The target was a bacterial ribbon-helix-helix CopG domain-containing protein.

Target sequence (residues cited without a prefix): MKPAKIMSISLPPDMQKEVSSVAREERRTVSEVIREAFRQYMALRTVAEIRKQAKKKFGKKMPSLEQINNMVHEGRK

Starting antibody Fv (heavy chain H: and light chain L:, each numbered sequentially): VH: EVQLVESGGGLVQPGGSLRLSCAASGFTFRLTNMVWVRQAPGKGLEWVAFISAGGGTTYYADTMKGRFTISRDNSKNTLYLQMNSLRAEDTAVYYCTRWSFFTRAFSVWGQGTLVTVSS VL: DIQMTQSPSSLSASVGDRVTITCSASSSVNYIYWYQQKPGKSPKPWIYRTNKLQSGVPSRFSGSGSGTDFTLTISSLQPEDFATYYCQHYFFGLSTFGQGTKVEIK

The predicted pose of the binder on its target:
């Protein structure tokens, strides 16, 4: 397994406070919390793109919430 | 201090229109997904709409779809809800709230603004 | 479309009681969220991702469950816990709330 690359970032005070609270509650490192938040950001973008493509193709026949969930999980394999 | 302050509520006749505003301060609004939630008097919470940080993605509850429009002005740190074709069942306190990428919960709520739709 | 059903709709309990509120989803979900609301006040985030406590939430609160059935438990009810509790499902911008459970003093 390759060693992780280190990056330095700054966070606004309210974000720093929230990340620290979440890390404490979940007994995770700040890095782990940020990685999970990034995965959620990327997943949200993917879901939005899937919905846009489905709207263009099917118009008013949008995929169900379950169908979107399956597409997101399959795309993250 | 993180704050959300709703305004623009009031009394409106059925079929009318109203625009709600939510002024945000104490956080980076332009990077934050925002949500409207409403609560009819004596009733439970009902999700209304979602808007992504950039404004490019919006979702609505089925009962509001086509009548309500969520929007934002990131230069003014303000969230909006345009409500058209209002009905008596739209009478509620309307809250703006901030979604958190870290908890995935609605992390900060405004005090709400009351919309009353009555003849 | 996911529906969230809470039980009971209301309950009366005494200080010191163990209280359990249930939330059932119409189909399997990964996580649920709980909010506390006191009369005349805005909701507060309370429990996130099923069993994680928001900052400042007392340890007498816990969340559990999976699939379609979830619970919020108060191990020893305190006067400040009398409120209405809402469960919520969130999925990539889409949300559904339960109808709420009002916890009242007996």
């Amino acid at each position: 397994m390759k060693p992780a690359k280190i990056m330095s970032i700054s966070l606004p005070p309210d974000m720093q406070k929230e990340v620290s609270s979440v890390a404490r509650e979940e007994r995770r490192t700040v890095s782990e919390v940020i990685r999970e938040a990034f995965r959620q950001y990327m997943a949200l973008r993917t879901v939005a793109e899937i919905r846009k493509q489905a709207k263009k193709k099917f118009g008013k026949k949008m995929p169900s919430l379950e169908q979107i969930n399956n597409m997101v999980h399959e795309g993250r394999k | 201090e993180v704050q959300l302050v709703e305004s623009g509520g009031g009394l409106v006749q059925p079929g009318g229109s109203l625009r709600l505003s939510c002024a945000a301060s104490g956080f980076t609004f332009r990077l934050t997904n925002m949500v409207w939630v409403r609560q009819a008097p004596g009733k439970g919470l009902e999700w209304v709409a979602f808007i992504s940080a950039g404004g490019g993605t919006t979702y609505y509850a089925d009962t509001m779809k086509g009548r309500f429009t969520i929007s934002r002005d990131n230069s003014k740190n303000t969230l909006y809800l345009q409500m058209n074709s209002l009905r008596a069942e739209d009478t509620a306190v309307y809250y703006c709230t901030r979604w958190s990428f870290f908890t995935r919960a609605f992390s900060v709520w405004g005090q709400g603004t009351l919309v009353t739709v009555s003849s | 479309d996911i529906q969230m059903t809470q039980s009971p709709s209301s309950l009366s309990a005494s200080v010191g009681d163990r209280v359990t509120i249930t939330c059932s989803a119409s189909s399997s979900v990964n996580y649920i969220y709980w909010y506390q609301q006191k009369p005349g006040k805005s909701p507060k985030p309370w429990i996130y991702r099923t069993n994680k406590l928001q900052s400042g939430v007392p340890s007498r609160f816990s969340g559990s469950g999976s699939g379609t059935d979830f619970t919020l438990t108060i191990s020893s009810l305190q006067p400040e816990d009398f409120a209405t509790y809402y469960c919520q499902h969130y999925f990539f911008g889409l949300s559904t709330f339960g109808q709420g459970t009002k916890v009242e003093i007996k």

Every structure and binding effect described here was computed, and none was observed in an experiment.

## Round 1: H:W99I and H:R104Q

Both mutations fell in CDR-H3. H:W99 had no stable contact with the target, while H:R104 formed a salt bridge with E36 and rested against Q40.

The variant underperformed in silico by a wide margin. It could not be placed reliably on the target, so neither mutation could be singled out, and the starting design remained the parent.

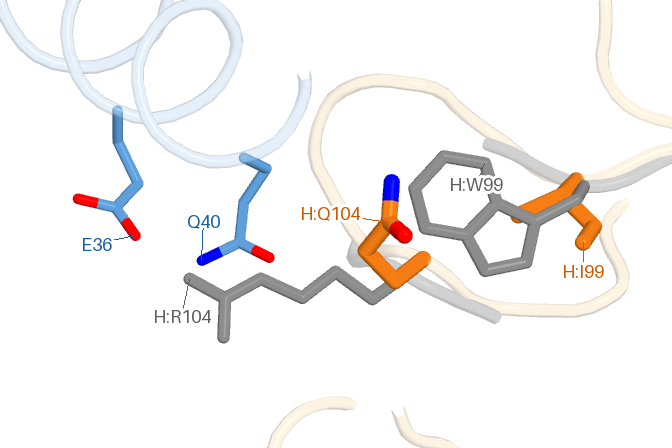
H:R104Q and H:W99I overlaid on the parent's pose near E36 and Q40, with old side chains gray, new ones orange and target residues blue. Each close-up shows one of several predicted models, with close polar atoms joined by dashes; the description keeps to bonds found in a majority of the models.

## Round 2: L:R49A and L:Y90N

L:R49, in CDR-L2, paired with the acidic E26 but also sat near the like-charged R28. L:Y90, in CDR-L3, only grazed L44.

The pair was predicted to bind far more weakly and was dropped. No convincing complex emerged. Alanine cannot form a salt bridge, and replacing a large aromatic may have loosened CDR-L3, so either could have contributed.

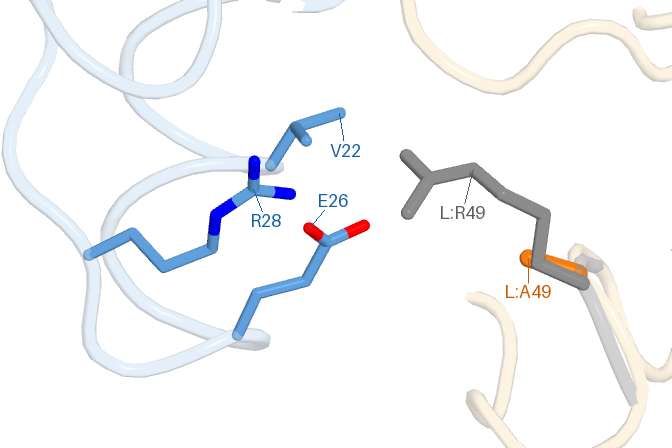
L:R49A beside V22, E26 and R28.

## Round 3: H:R104Q and L:K52R

H:R104Q returned with a different partner. The original arginine contacted E36 and Q40, and L:K52 in CDR-L2 lay against E25 and E26.

The calculation favored this combination, which became the parent. H:Q104 kept Q40 but gave up the salt bridge, L:R52 still met both glutamates, and H:F50 lost touch with L44. The E36 bridge was evidently dispensable here. Arginine's broad, charged tip may suit the acidic patch, though the contacts did not explain the gain.

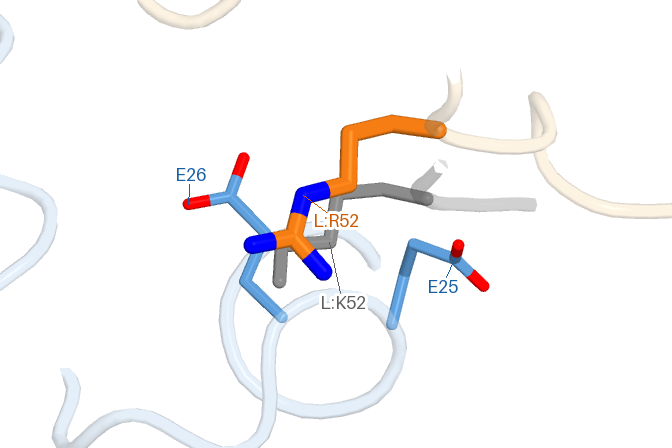
L:K52R next to E25 and E26.

## Round 4: H:N33H and L:V29I

H:N33, in CDR-H1, brushed L44. L:V29, in CDR-L1, had no lasting contact with the target.

Together the mutations were computed to be strongly unfavorable, and the parent stayed. The binding mode became uncertain. Both side chains had grown, so crowding was possible, but there was no dependable structure in which to check.

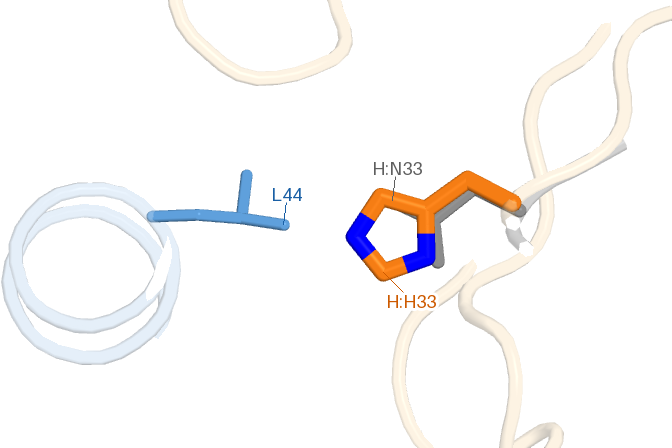
H:N33H near L44.

## Round 5: H:G54D and L:V29I

L:V29I was next paired with a mutation in CDR-H2. Neither H:G54 nor L:V29 had engaged the target consistently.

Predicted binding was essentially unchanged, and neither mutation was kept. The new side chains also made no regular contact, which probably explained their tolerance. Isoleucine at L:29 was thus unlikely to have caused the previous failure by itself.

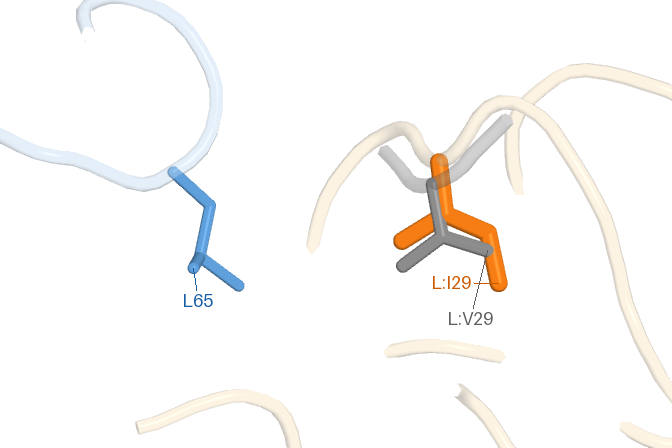
L:V29I with the target's L65.

## Round 6: H:N33H and H:G54D

This round combined two heavy-chain mutations already seen. H:N33 had only skimmed L44, and H:G54 had no steady partner.

The variant underperformed the parent in silico and was set aside. H:H33 packed against L44 and H:D54 stayed out of contact, but H:F102 in CDR-H3 lost A37. Since H:G54D had appeared harmless, histidine was the likelier cause, perhaps gaining its contact at the cost of nudging CDR-H3.

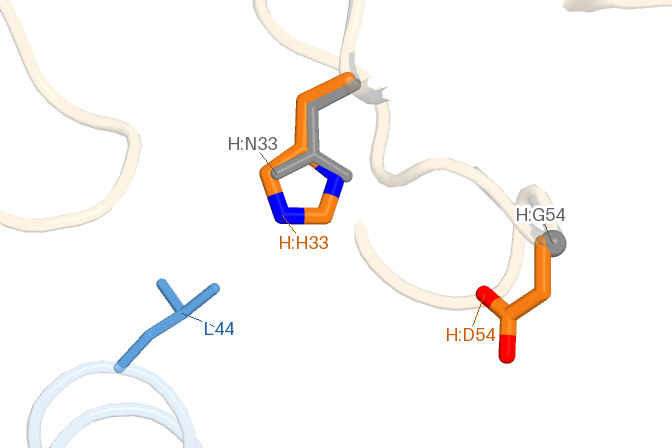
H:N33H and H:G54D, with the parent overlaid on the new pose and L44 drawn.

## Round 7: L:Y48F and L:F91Y

One mutation removed a hydroxyl and the other added one. The framework residue L:Y48 hydrogen-bonded to E26. L:F91, in CDR-L3, lay against L65 and I68 while its backbone bonded to R51.

The swap was expected to hurt badly, and it went no further. No trustworthy pose was found. Phenylalanine could not supply the bond to E26, and tyrosine may have pushed a polar group into a greasy patch.

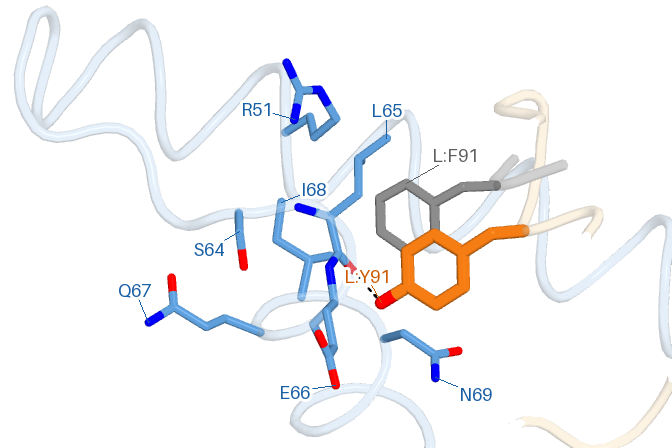
L:F91Y among R51 and the stretch from S64 to N69.

## Round 8: H:R98N and H:Q104T

In CDR-H3, H:R98 made a salt bridge with D14, and H:Q104 leaned on Q40.

This design was predicted to bind more weakly, leaving the parent in place. H:T104 retained Q40, but H:N98 no longer engaged the target. H:V2 lost D14 and L:R52 lost E25, while H:T28 picked up P12 and hydrogen bonds to D14. Those neutral bonds apparently did not make up for the charge pair, although the threonine at H:104 may have shared the blame.

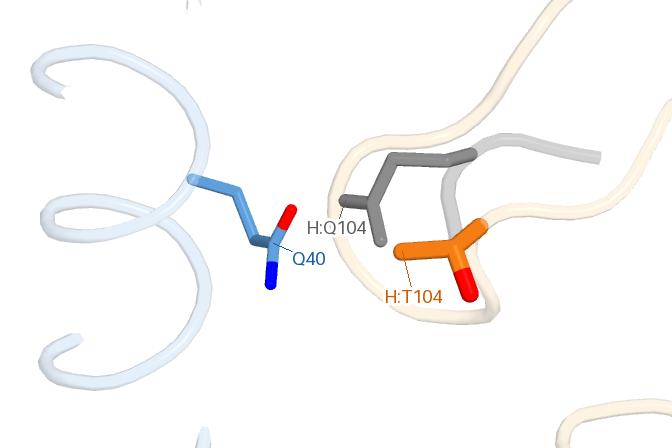
H:Q104T beside Q40.

## Round 9: L:N30T and L:R52M

L:N30, in CDR-L1, made glancing contact with N69. L:R52 lay across E25 and E26.

The calculation strongly disfavored the pair, and it was discarded. L:T30 grazed H73, and L:M52 kept only E26. The L:L53 backbone bond to E25 disappeared, as did the contacts of H:R98 and H:V2 with D14, while H:F27 and H:T28 moved in around P12 and D14. Removing a positive charge from the acidic patch may have let the whole Fv shift.

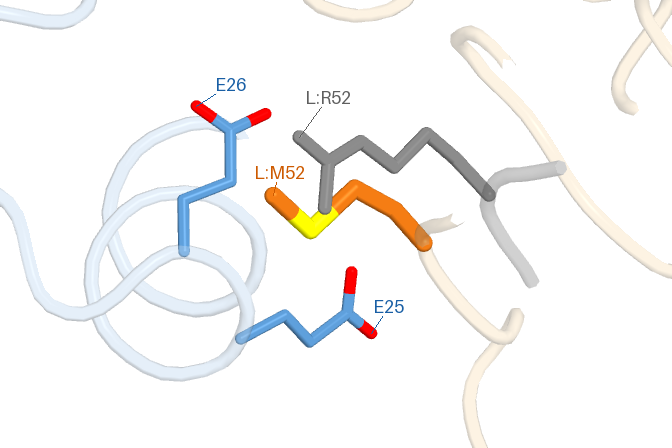
L:R52M next to E25 and E26.

## Round 10: H:F27K and L:L94R

Both mutations replaced a hydrophobic side chain with a basic one. H:F27, in CDR-H1, lightly touched D14, and L:L94, in CDR-L3, packed against R51.

The outcome was computed to be highly unfavorable, so neither was adopted. The complex could not be modelled with confidence. Arginine may have been repelled by R51, and losing H:F27, which often supports the fold of CDR-H1, could have added to the damage.

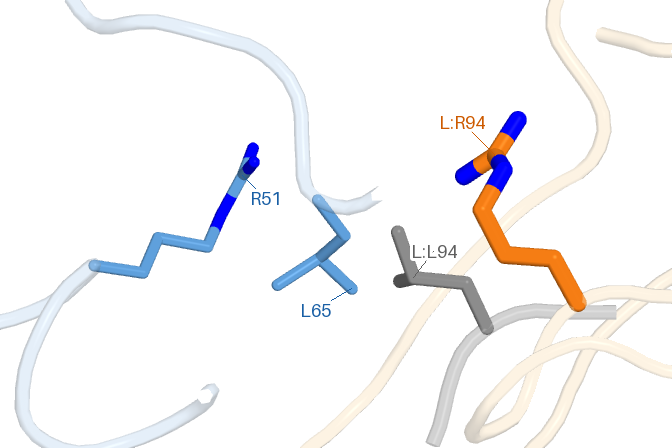
L:L94R near R51 and L65.

## Round 11: H:T57E and L:V29I

H:T57, in CDR-H2, just reached A48, while L:V29 had no persistent target contact.

The variant performed about like the parent in silico and did not replace it. H:E57 settled against A48, and L:I29 again found no partner. Alanine offers glutamate no charge to pair with, which may be why the closer contact earned nothing.

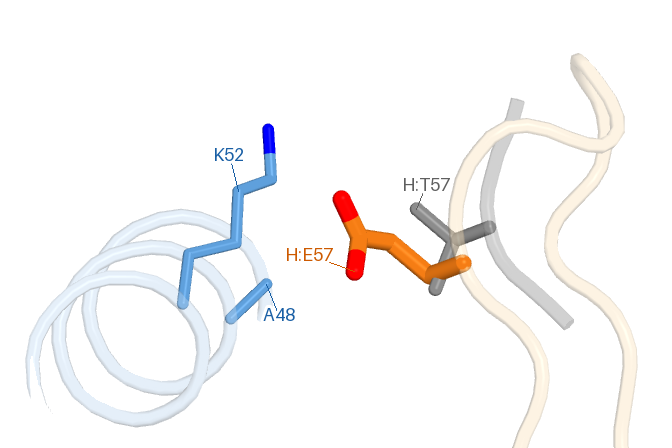
H:T57E with the target's A48 and K52.

## Round 12: H:S100P and L:L53R

H:S100, in CDR-H3, hydrogen-bonded to E18. L:L53, in CDR-L2, bonded to E25 through its backbone.

Much weaker binding was predicted, and the parent was retained. No clear pose survived. Proline has neither a hydroxyl nor a backbone NH to donate, and it restricts loop shape, making it the more obvious suspect. Arginine could in principle have kept the backbone bond, but it was not tested separately.

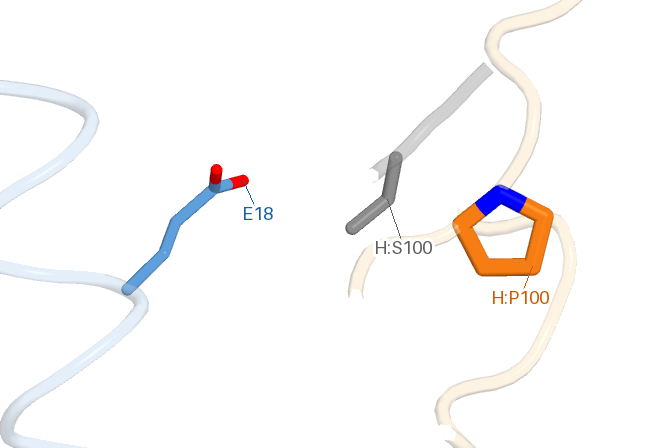
H:S100P beside E18.

## Round 13: H:R30S and H:N33H

Both sites lay in CDR-H1. H:R30 had no regular contact with the target, and H:N33 sat at the edge of L44.

The design fell far short of the parent in silico and was not kept. Its placement was too uncertain to interpret. H:N33H had by now fared poorly with three different partners, suggesting that histidine fitted badly into this parent.

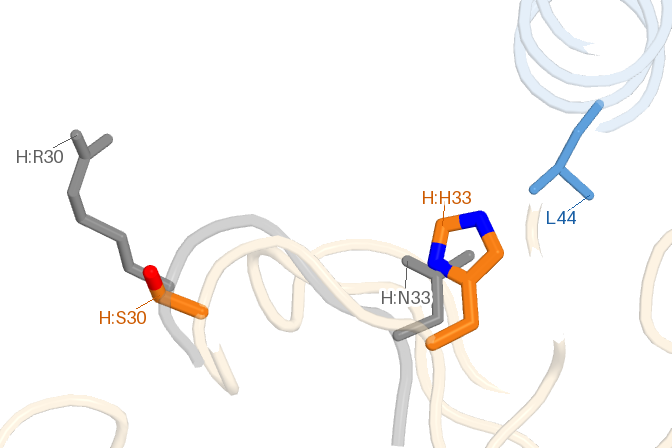
H:N33H and H:R30S, shown with L44.

## Round 14: H:F101Y and H:F102K

These neighboring phenylalanines sat in the middle of CDR-H3. H:F101 packed against A37 and Y41, and H:F102 nestled among M15, E18, V19 and A37.

Replacing them was expected to hurt severely, and the parent stood. The variant had no credible binding mode. Although E18 was nearby, the pocket around H:102 was mostly nonpolar, and burying lysine there would probably be costly. The effect of H:F101Y could not be separated.

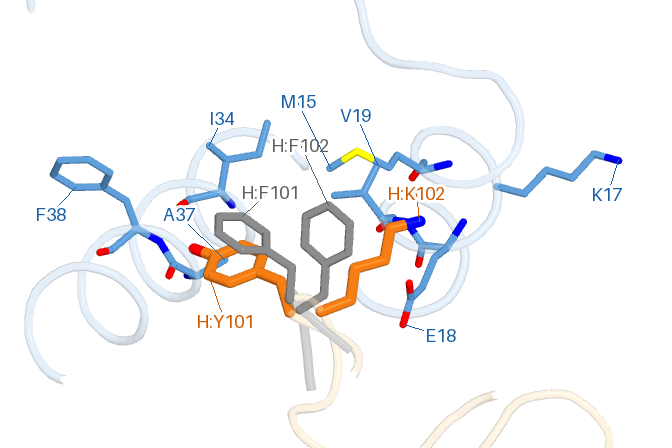
H:F101Y and H:F102K overlaid on the parent's pose, near M15, E18, V19, I34, A37 and F38.

## Round 15: H:F102Y and L:F92Y

Each mutation added just a hydroxyl. H:F102 occupied its pocket by M15, E18, V19 and A37. L:F92, in CDR-L3, covered A43, L44 and V47, with a backbone bond to R51.

Even this small change was heavily disfavored by the calculation, and it was abandoned. Again no reliable complex formed. A buried hydroxyl needs space and a hydrogen-bond partner, and one or both of these hydrophobic sites may have offered neither.

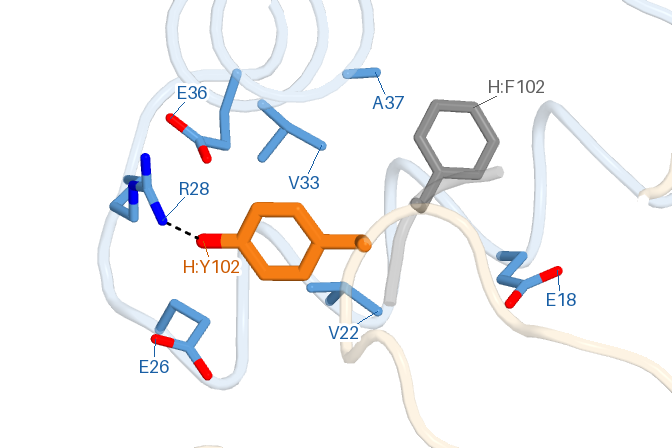
H:F102Y with E18, V22, V33, E36 and A37 among the surrounding residues.

## Round 16: L:N30H and L:L94I

L:N30 was in slight contact with N69, and L:L94 rested on R51.

The pair was computed to be roughly neutral and was not carried forward. L:H30 brushed N69 and H73, and L:I94 preserved the packing on R51. Unlike the arginine of round 10, isoleucine kept L:94 nonpolar, which likely suited the hydrocarbon stem of R51.

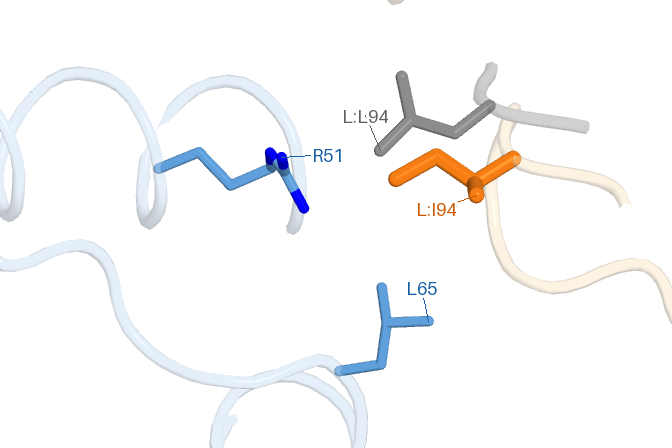
L:L94I near R51 and L65.

## Round 17: H:N33H and H:W99I

Two previously tried mutations were now combined. In the parent, H:N33 and H:W99 each made only marginal contact with L44.

This variant outperformed the parent in silico and took its place. H:H33 packed against both Y41 and L44, while H:I99 had no stable target contact. Every other design containing either mutation had lost ground, so the two seemed to depend on each other. Plausibly, removing the bulky tryptophan made room for histidine, which in turn filled space that isoleucine left empty.

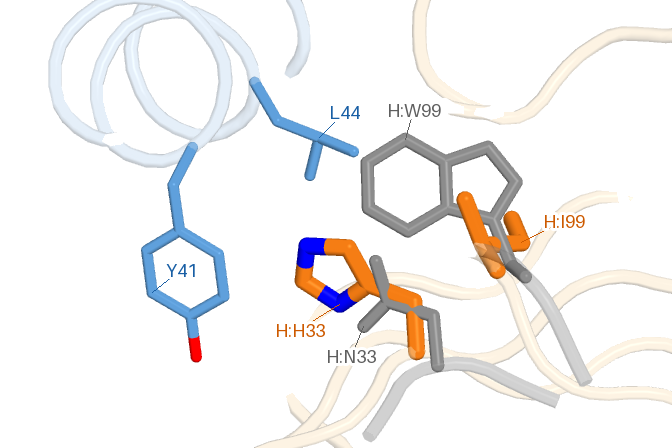
H:N33H and H:W99I beside Y41 and L44.

## The best design and what the target wants

The round 17 design was the best overall, carrying H:N33H, H:W99I, H:R104Q and L:K52R. It was predicted to bind far more tightly than the start, with moderate confidence in the modelled interface.

Final sequence: VH: EVQLVESGGGLVQPGGSLRLSCAASGFTFRLTHMVWVRQAPGKGLEWVAFISAGGGTTYYADTMKGRFTISRDNSKNTLYLQMNSLRAEDTAVYYCTRISFFTQAFSVWGQGTLVTVSS VL: DIQMTQSPSSLSASVGDRVTITCSASSSVNYIYWYQQKPGKSPKPWIYRTNRLQSGVPSRFSGSGSGTDFTLTISSLQPEDFATYYCQHYFFGLSTFGQGTKVEIK

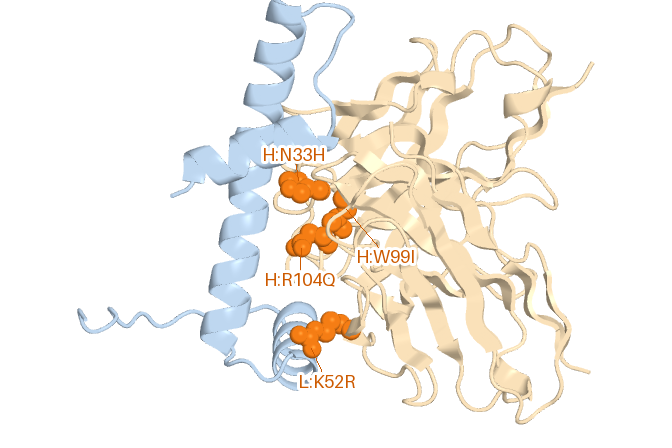
The final complex, with the target pale blue, the binder pale orange and side chains that differ from the start as orange spheres.

The predictions favored phenylalanines on the target's hydrophobic helical surfaces: H:F102 against M15, V19, V33 and A37, H:F101 against A37 and Y41, L:F92 against A43, L44 and V47, and L:F91 against L65 and I68. Histidine at H:33 added packing on Y41 and L44, but was favored only alongside the smaller isoleucine at H:99.

Around this core, the target's acidic residues appeared to want positive charges and hydrogen-bond donors. H:R98 served D14, H:S100 served E18, and L:Y48, L:R52 and the L:L53 backbone served E25 and E26. Neutral glutamine sufficed at H:104, and leucine or isoleucine suited L:94.

The calculations argued against adding hydroxyls or charges to the core phenylalanine positions, removing partners of the acidic residues other than E36, putting proline at H:100, or placing arginine opposite R51. Changes at H:54, H:57 and L:29 offered little. Because mutations always came in pairs, these preferences remained inferences, and the same mutation could fare very differently depending on its partner.